Client: The target is a putative pre-16S rRNA nuclease from Clostridia, possibly just one domain of it: MKILAVDYGLSRTGLAVSDIMGTIATPLEHLPSRNEDKMLTALLAVIANIRPEKIIMGLPLRTDMRESDMAERVKAFAVRLREASGLDVELLSEMYTTVIASKLLHENEKNSKKQRGLIDSAAAAVLLQSYLDKQKSL

My starting design is a 94-residue minibinder: SFVDRFADHVEAVARTRRQRRLARRFRRQARTFKNPLYAVVFLQLARFEVSGRADPESRRWLLRFLRAFGDDPDARAALRIVRQARRERRRRRQ

The two are predicted to dock like this:
């Protein structure tokens, strides 16, 4: 099963894809996401090209009010993505906490826009790989 | 850790004793990186060197990642180690 991971962000969205056997996660080029309509259009083009059977997204755990706002934005985008793509979109909260901690270790005000996008797609690959490994341990 | 899970996949593509030894060396190196995303990117490149097979677009993306962070000594070390492993593998094919 080929799976696409979408690490949704307000400015940038990281992407990763699995192989057809669902074994290895590989990062893809990130998408700018300040304009969500344009980002959704670009994401649908990616989906048309790679033809995943399923989408996963990170869902930030609510530990304070700020994460509550971001979780609601992720859920809203997931609805749009399901409707536009016709694909299953699964939200992953438990695994995403580890991904968030890793991204915070890499966040630096001196990072360029290009560097930050690369971090986001590497984080999407980590999320996807954790999901694939958990599926195999069932 | 997720770094160790990526290292497991590098060992899984090893078919010979030499490739297993190489994969274990890559795991030890990845554990020294302070930045776990560098470790993951390094291990994805390492998997290509252990198996001798690479998706060219994926390899280009991963190298671009490490080059973009070339001021970081861990990213430089990752590039050096992967390039040396590639050179050693190419010499053995001659």
């Amino acid at each position: 099963m080929k799976i696409l991971a979408v690490d949704y962000g307000l400015s940038r969205t990281g992407l990763a894809v699995s192989d057809i056997m669902g074994t290895i996660a590989t990062p893809l080029e990130h998408l700018p996401s300040r304009n969500e309509d344009k980002m959704l259009t670009a994401l649908l083009a990616v989906i048309a090209n790679i033809r995943p059977e399923k989408i996963i997204m990170g869902l930030p755990l609510r530990t304070d009010m700020r994460e509550s706002d971001m979780a609601e934005r992720v859920k809203a985008f997931a609805v749009r993505l399901r409707e536009a793509s016709g694909l299953d979109v699964e939200l992953l909260s438990e695994m995403y906490t580890t991904v968030i901690a890793s991204k915070l270790l890499h966040e630096n005000e001196k990072n360029s826009k290009k560097q930050r996008g690369l971090i986001d797609s590497a984080a999407a690959a980590v999320l996807l790989q954790s999901y694939l490994d958990k599926q195999k341990s069932l | 850790s997720f770094v160790d899970r990526f290292a497991d996949h590098v060992e899984a593509v090893a078919r010979t004793r030499r490739q297993r030894r190489l994969a274990r060396r890559f795991r030890r190196q990845a554990r020294t990186f302070k930045n776990p995303l560098y470790a993951v990117v390094f291990l994805q490149l390492a998997r290509f060197e252990v198996s001798g097979r690479a998706d060219p677009e994926s390899r280009r993306w991963l190298l671009r990642f490490l080059r973009a962070f070339g001021d970081d000594p861990d990213a430089r070390a990752a590039l050096r180690i992967v390039r040396q492993a590639r050179r050693e593998r190419r010499r053995r094919r001659q």

Where do they meet?

Consultant: Binder helices 1, 3 and 4 cover a target surface made of helices, including His106, Ile119, Ala122 and Val126, and a stretch from Ile24 to Glu29. Every structure and binding effect I describe is a computed prediction, not a measurement. Each mutant is built on the best design so far and compared with it.

Client: Binder Phe6 touches target Val126 and Gln129, and Phe69 touches target Gln115 and Ile119. Would p.Phe6Met with p.Phe69Ile make a weaker binder?

Consultant: Yes, it is predicted to be weaker. No reliable pose emerges, so I can only infer that one or both rings help seat the binder.

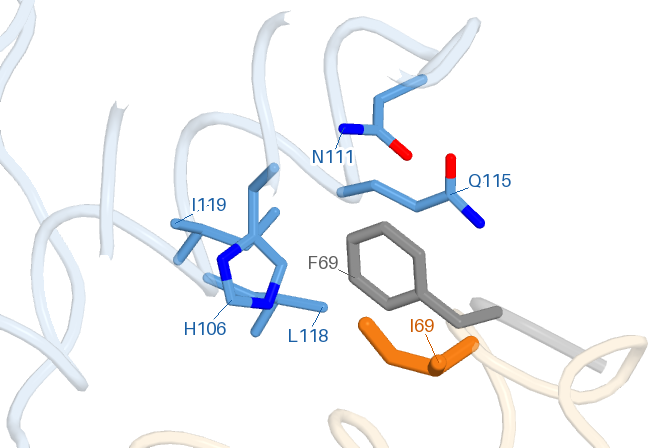
The p.Phe69Ile edit near target Gln115 and Ile119, with the old side chain gray, the new one orange and target residues blue. Only one of the repeated predictions is pictured each time, with dashes for its possible hydrogen bonds; only those that persist from model to model count as bonds in the text.

Client: Binder Leu37 meets target His106 and Ala122, Arg47 meets target Ile24, and Arg64 pairs with target Glu29 beside Lys114. Real talk, are p.Leu37Phe, p.Arg47His and p.Arg64Lys bad news?

Consultant: Yes, predicted binding suffers badly. The binder's placement becomes uncertain, so no contact explains the loss and no single edit takes the blame.

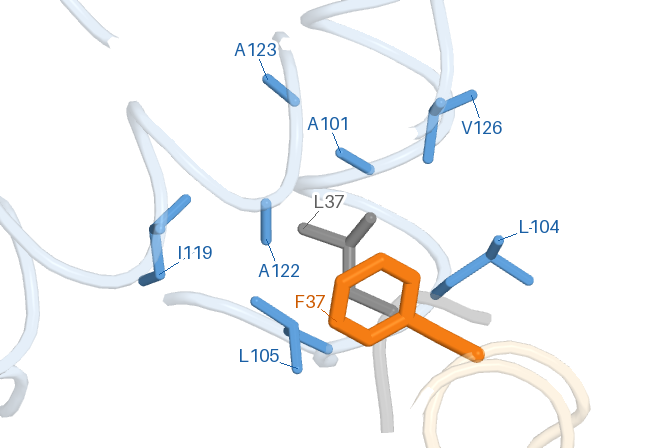
The p.Leu37Phe edit near target Ile119, Ala122 and Val126.

Client: Binder His9 hydrogen-bonds to target Gln129 and Asp133 and, like Arg47, touches target Ile24. Is p.His9Thr with p.Arg47Ile worth synthesizing for tighter binding?

Consultant: No, it is expected to bind worse. Ile47 still reaches target Ile24, but the short Thr9 only grazes target Thr23 and Gln129. The missing hydrogen bonds may contribute.

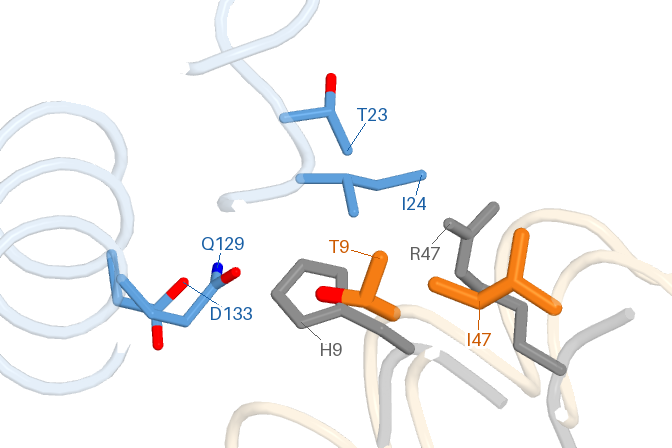
The p.His9Thr and p.Arg47Ile edits near target Ile24, Gln129 and Asp133.

Client: Binder loop residue Arg53 has no lasting contact, and Ser58 brushes target Thr26. I wonder whether p.Arg53Leu with p.Ser58Ala weakens binding.

Consultant: Not weaker, just about equivalent in the prediction. Leu53 stays clear and Ala58 brushes the same threonine, so the interface hardly changes. We keep the starting design.

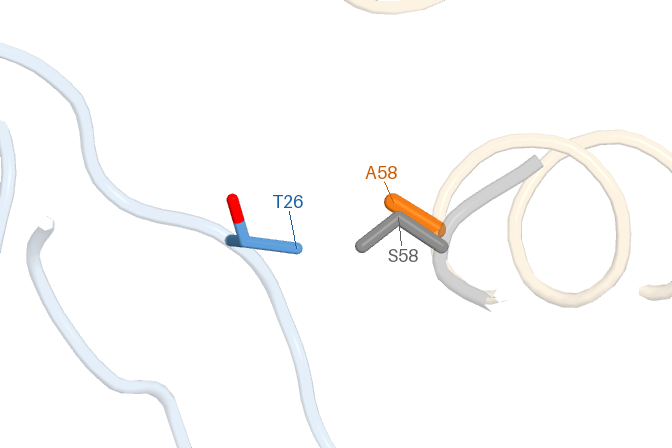
The p.Ser58Ala edit beside target Thr26.

Client: Binder Phe2 rests on target Thr98 and Val126, Ala68's backbone hydrogen-bonds to target Gln115, and Phe69 covers target Gln115 and Ile119. Are p.Phe2Gln, p.Ala68Val and p.Phe69Val bad news?

Consultant: Yes, modelled binding falls sharply, and the pose is unreliable. Removing two aromatic rings plausibly costs nonpolar packing, and valine is also less suited to a helix than alanine.

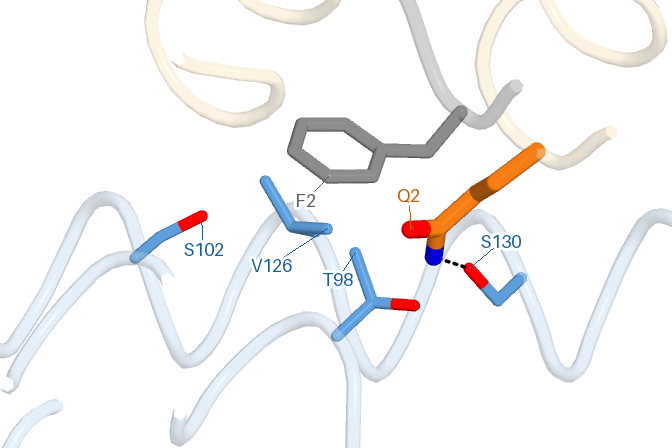
The p.Phe2Gln edit near target Thr98 and Val126.

Client: Is p.Arg47Gln alone worth making, given that binder Arg47 lies against target Ile24?

Consultant: Probably not; predicted binding looks about the same. Gln47 keeps that contact, though binder Leu37 loses target Ala122. In this design, position 47 seems not to need its charge.

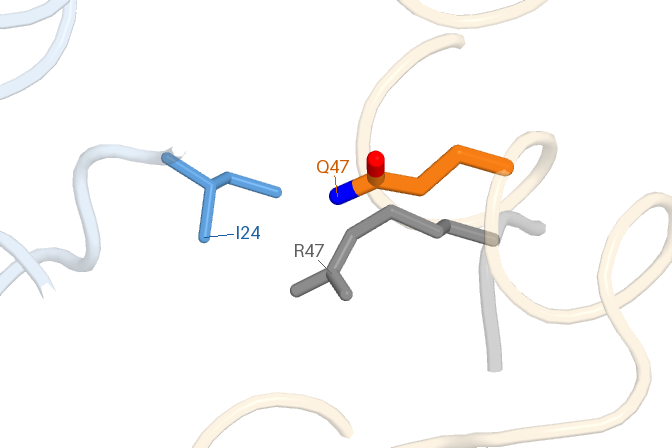
The p.Arg47Gln edit beside target Ile24.

Client: Binder Phe6 touches target Val126 and Gln129, His9 bonds to target Gln129 and Asp133, and Phe48 has no regular contact. Might p.Phe6Arg, p.His9Asp and p.Phe48Ile weaken binding?

Consultant: Not weaker; stronger, in fact, by prediction. Arg6 keeps target Gln129 and forms a salt bridge with target Asp133, Asp9 retains only target Ile24, and Ile48 makes no stable contact. The new charge pair may help, but it isn't isolated. All three edits carry forward.

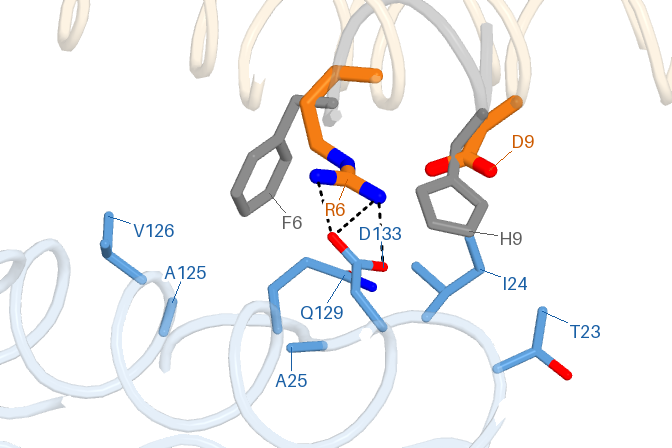
The p.His9Asp and p.Phe6Arg edits near target Ile24, Gln129 and Asp133.

Client: Binder Val40 now has no steady contact, and Ser58 skims target Thr26. Straight answer, is p.Val40Leu with p.Ser58Ala bad news?

Consultant: No, good news: computed binding rises, and both edits stay. The longer Leu40 reaches nonpolar target Ala125 and Val126, while Ala58 still skims the threonine. Leucine is the likelier cause, since Ala58 appeared in a neutral mutant, though neither is tried alone.

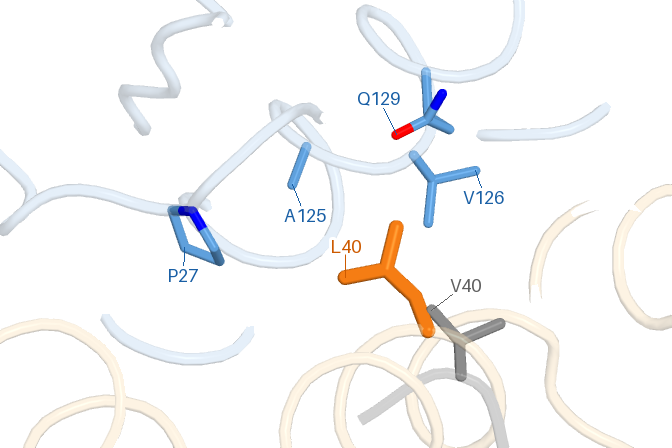
The p.Val40Leu edit near target Ala125 and Val126.

Client: Binder Glu57, in helix 4, makes no consistent target contact. Is p.Glu57Pro worth synthesizing?

Consultant: Probably not; expected binding is essentially unchanged. Pro57 also stays off the target. Proline often disrupts helices, but this spot appears to tolerate it.

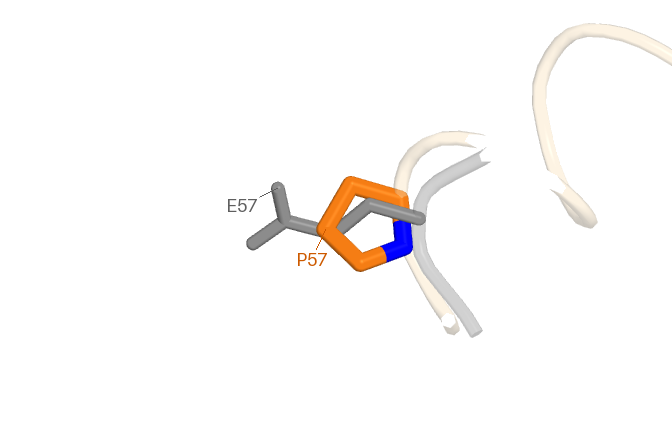
The p.Glu57Pro edit, with no target residue close enough to draw.

Client: Binder Leu62 now only grazes target Pro27. Could you tell me whether p.Leu62Tyr makes a weaker binder?

Consultant: It is predicted to be stronger, and becomes the best design so far. Tyr62 lies against target Pro27 and Ala125 and hydrogen-bonds to the backbone of target Ala25. Tyrosine probably suits this spot because its ring covers nonpolar surface while its hydroxyl can reach a polar partner. Helix 1 contacts also shift, putting binder Asp9 beside target Asp133.

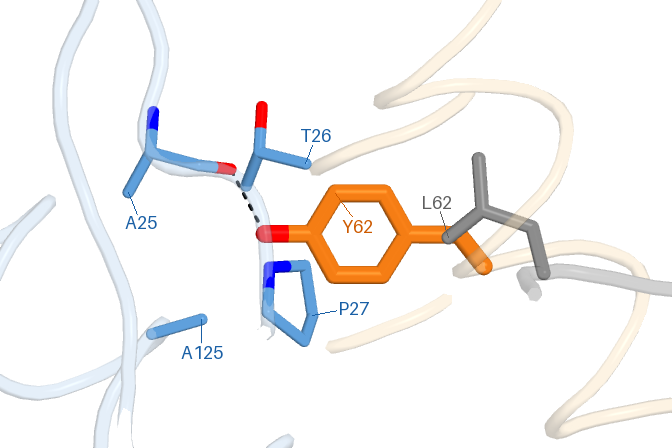
The p.Leu62Tyr edit near target Ala25, Pro27 and Ala125.

Client: So binder Asp9 faces a like charge. Phe26 is off the interface, and Arg53 now pairs with target Asp19. Are p.Asp9Arg, p.Phe26Leu and p.Arg53Ile bad news?

Consultant: No, the prediction is neutral, so they aren't kept. Arg9 forms a salt bridge and a backbone hydrogen bond with target Asp133. Ile53 gives up its bridge and touches target Thr23, while Leu26 stays away. Opposing effects could be cancelling.

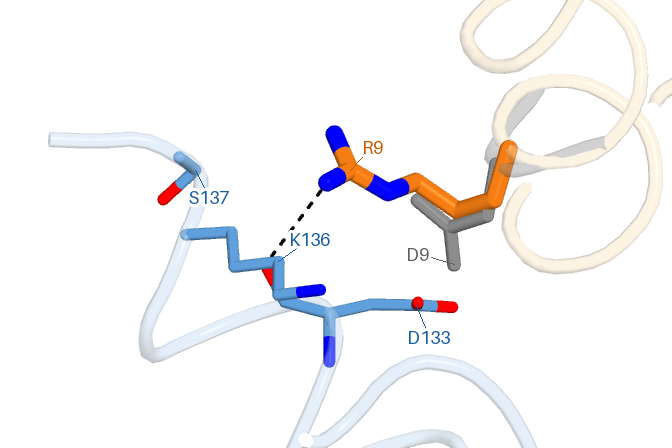
The p.Asp9Arg edit near target Asp133, Lys136 and Ser137.

Client: Binder Arg6 now touches target Ser130, Arg64 pairs with target Glu29, and Phe69 contacts target His106, Gln115 and Ile119. Is the mutant with p.Arg6His, p.Arg64Leu and p.Phe69Tyr worth making?

Consultant: No, it is expected to bind far worse. His6 hydrogen-bonds to target Ser130, and Tyr69 keeps the ring's contacts and bonds to the target Gln115 backbone. Leu64 touches target Leu118 but cannot form the salt bridge, one plausible cost among three edits.

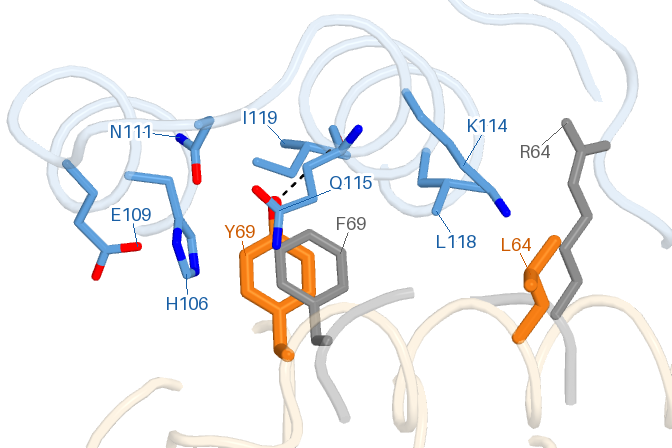
The p.Phe69Tyr and p.Arg64Leu edits near target His106, Gln115, Leu118 and Ile119.

Client: Binder Tyr38 leans on target His106, and Val41 just reaches target Ala122. I wonder whether p.Tyr38Leu with p.Val41Ala weakens binding.

Consultant: Yes, the modelled binding is weaker. Leu38 still meets the histidine, but Ala41 falls short of the target. Smaller side chains may leave helix 3 less snugly fitted.

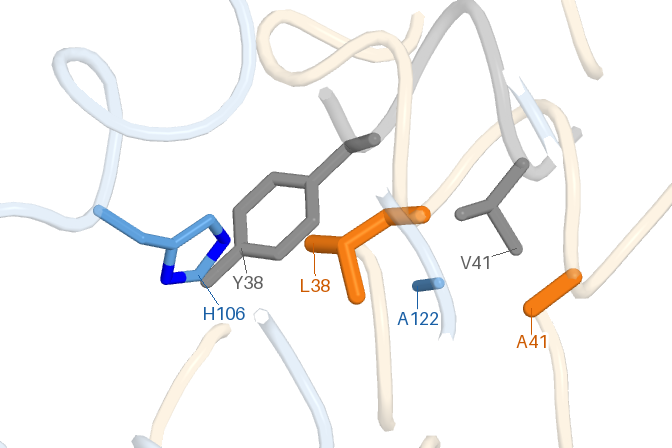
The p.Tyr38Leu and p.Val41Ala edits near target His106 and Ala122.

Client: Binder Leu37 sits against target His106 and Ile119, and Ala68's backbone bonds to target Gln115. Real talk, is p.Leu37Tyr with p.Ala68Asn bad news?

Consultant: Yes, predicted binding drops steeply. Yet Tyr37 touches more of the target and bonds to the backbone at its Ile119 and Ala123, while Asn68 adds a hydrogen bond to target Lys114. These contacts don't explain the loss. Crowding is possible, since both positions also grew in earlier unfavorable mutants.

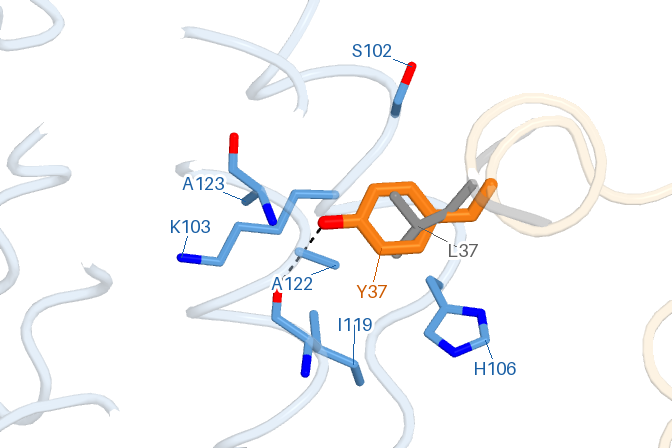
The p.Leu37Tyr edit near target His106, Ile119 and Ala123.

Client: Binder Asn35 hydrogen-bonds to target His106, Phe65 covers target Leu118, Ile119 and Ala122, and Phe69 adjoins it on Ile119. Are p.Asn35Leu, p.Phe65His and p.Phe69Gln worth synthesizing together?

Consultant: No, computed binding is much worse, with no dependable pose. Leucine's side chain cannot hydrogen-bond, and histidine and glutamine bring polar groups to a greasy patch. Any of these could contribute.

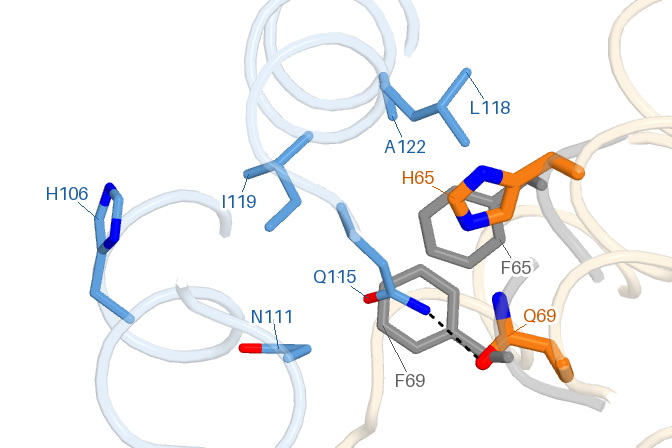
The p.Phe65His and p.Phe69Gln edits near target Leu118, Ile119 and Ala122.

Client: Binder Arg47 now touches target Gln129 and forms a salt bridge with target Asp133. Would p.Arg47His make a weaker binder?

Consultant: Yes, it is predicted to be weaker. Shorter and mostly uncharged, His47 loses both partners and rests on target Ile24. Glutamine was tolerated before this bridge existed, so arginine's value probably depends on the surrounding design.

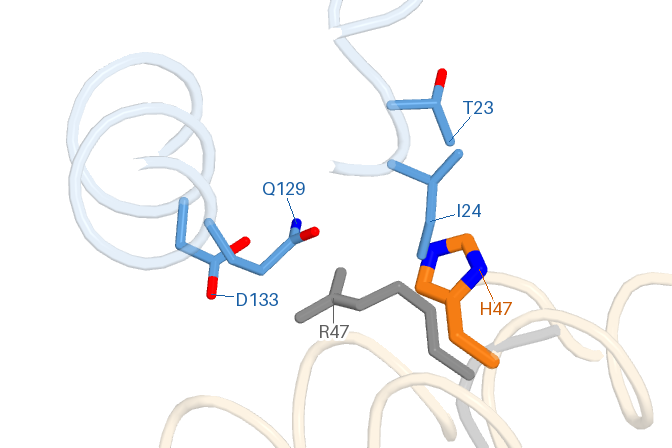
The p.Arg47His edit near target Ile24, Gln129 and Asp133.

Client: Binder Ala58 sits on target Thr26, and Phe69 on target His106, Gln115 and Ile119. Is p.Ala58Trp with p.Phe69Leu bad news?

Consultant: Yes, expected binding suffers greatly. Trp58 adds target Leu28, but Leu69 only skims target Gln115, and binder Asn35 loses its hydrogen bond to target His106. Lost ring packing is a likely factor, though tryptophan's bulk could also shift the binder.

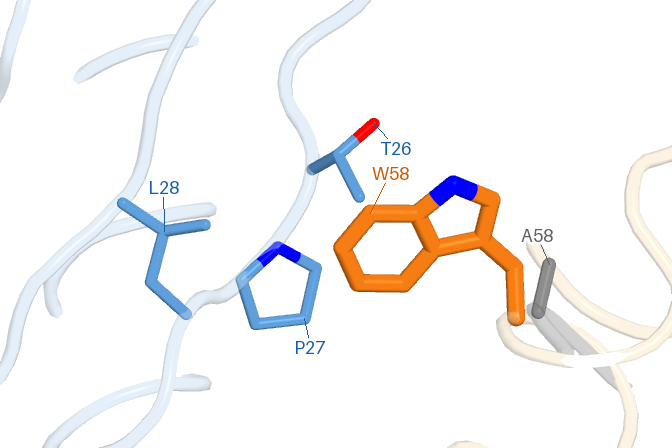
The p.Ala58Trp edit near target Thr26, Pro27 and Leu28, with the old binder laid onto the new pose.

Client: Binder Asp9 still sits beside target Asp133. Is p.Asp9Arg worth making by itself?

Consultant: No, it is predicted to bind worse, even though Arg9 replaces the like-charge pairing with a salt bridge. The contacts don't account for that. In the earlier neutral mutant, the accompanying edits may have offset this cost.

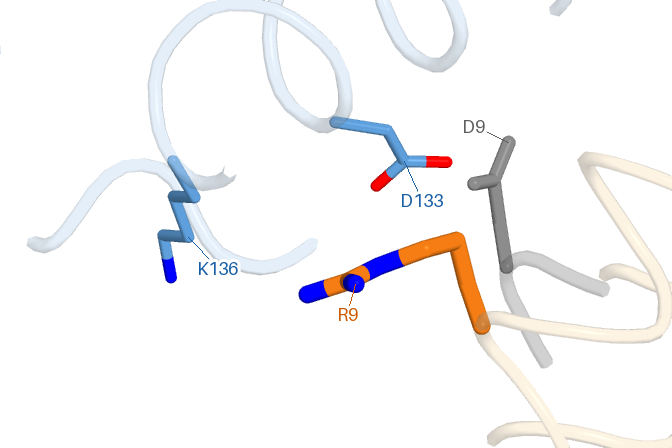
The p.Asp9Arg edit near target Asp133 and Lys136.

Client: Binder Gln44 hydrogen-bonds to target Gln129, and Arg64 pairs with target Glu29. Might p.Gln44Tyr with p.Arg64Val weaken binding?

Consultant: Yes, modelled binding is far weaker. Tyr44 touches target Gln129 without the hydrogen bond, and Val64 trades the salt bridge for contact with target Leu118. Nonpolar contact seems a poor substitute for these polar links, though their shares can't be separated.

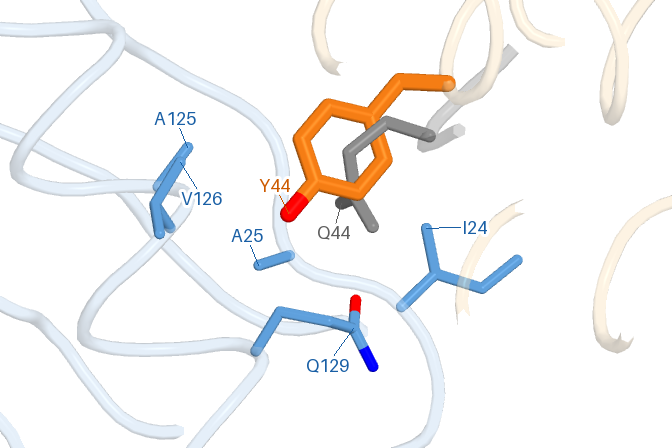
The p.Gln44Tyr edit near target Ala25, Val126 and Gln129.

Client: Which design comes out best overall?

Consultant: The one carrying p.Phe6Arg, p.His9Asp, p.Val40Leu, p.Phe48Ile, p.Ser58Ala and p.Leu62Tyr. It is predicted to bind far better than the start, with a confidently modelled interface. Its sequence is: SFVDRRADDVEAVARTRRQRRLARRFRRQARTFKNPLYALVFLQLARIEVSGRADPEARRWYLRFLRAFGDDPDARAALRIVRQARRERRRRRQ

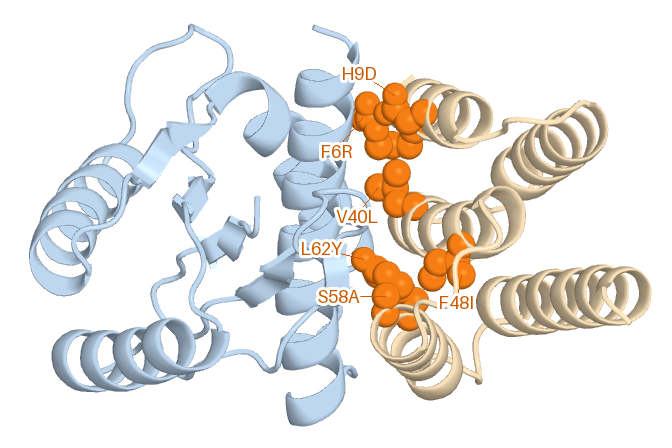
The final complex, with the target pale blue, the binder pale orange and side chains that differ from the start as orange spheres.

Client: What does this target want from a binder?

Consultant: The predictions favor nonpolar cover for the target's Leu118, Ile119, Ala122 and Val126, supplied by binder Phe2, Leu37, Leu40, Trp61, Phe65 and Phe69. At binder position 62 they favor tyrosine, which covers target Pro27 and bonds to the backbone nearby. That is the only gain traced to a single edit.

Around this core, they favor polar partners: binder Asn35 for target His106, Gln44 for target Gln129, Arg47 for target Asp133, and Arg64 for target Glu29. Binder position 57 looks tolerant.

They argue against replacing binder Phe69 or Arg64, even with similar residues, and against enlarging Leu37 or Ala68, though those edits always come with others. Taken singly, histidine at binder position 47 and arginine at position 9 both lower predicted binding, so even an inviting new salt bridge needs judging within the whole design.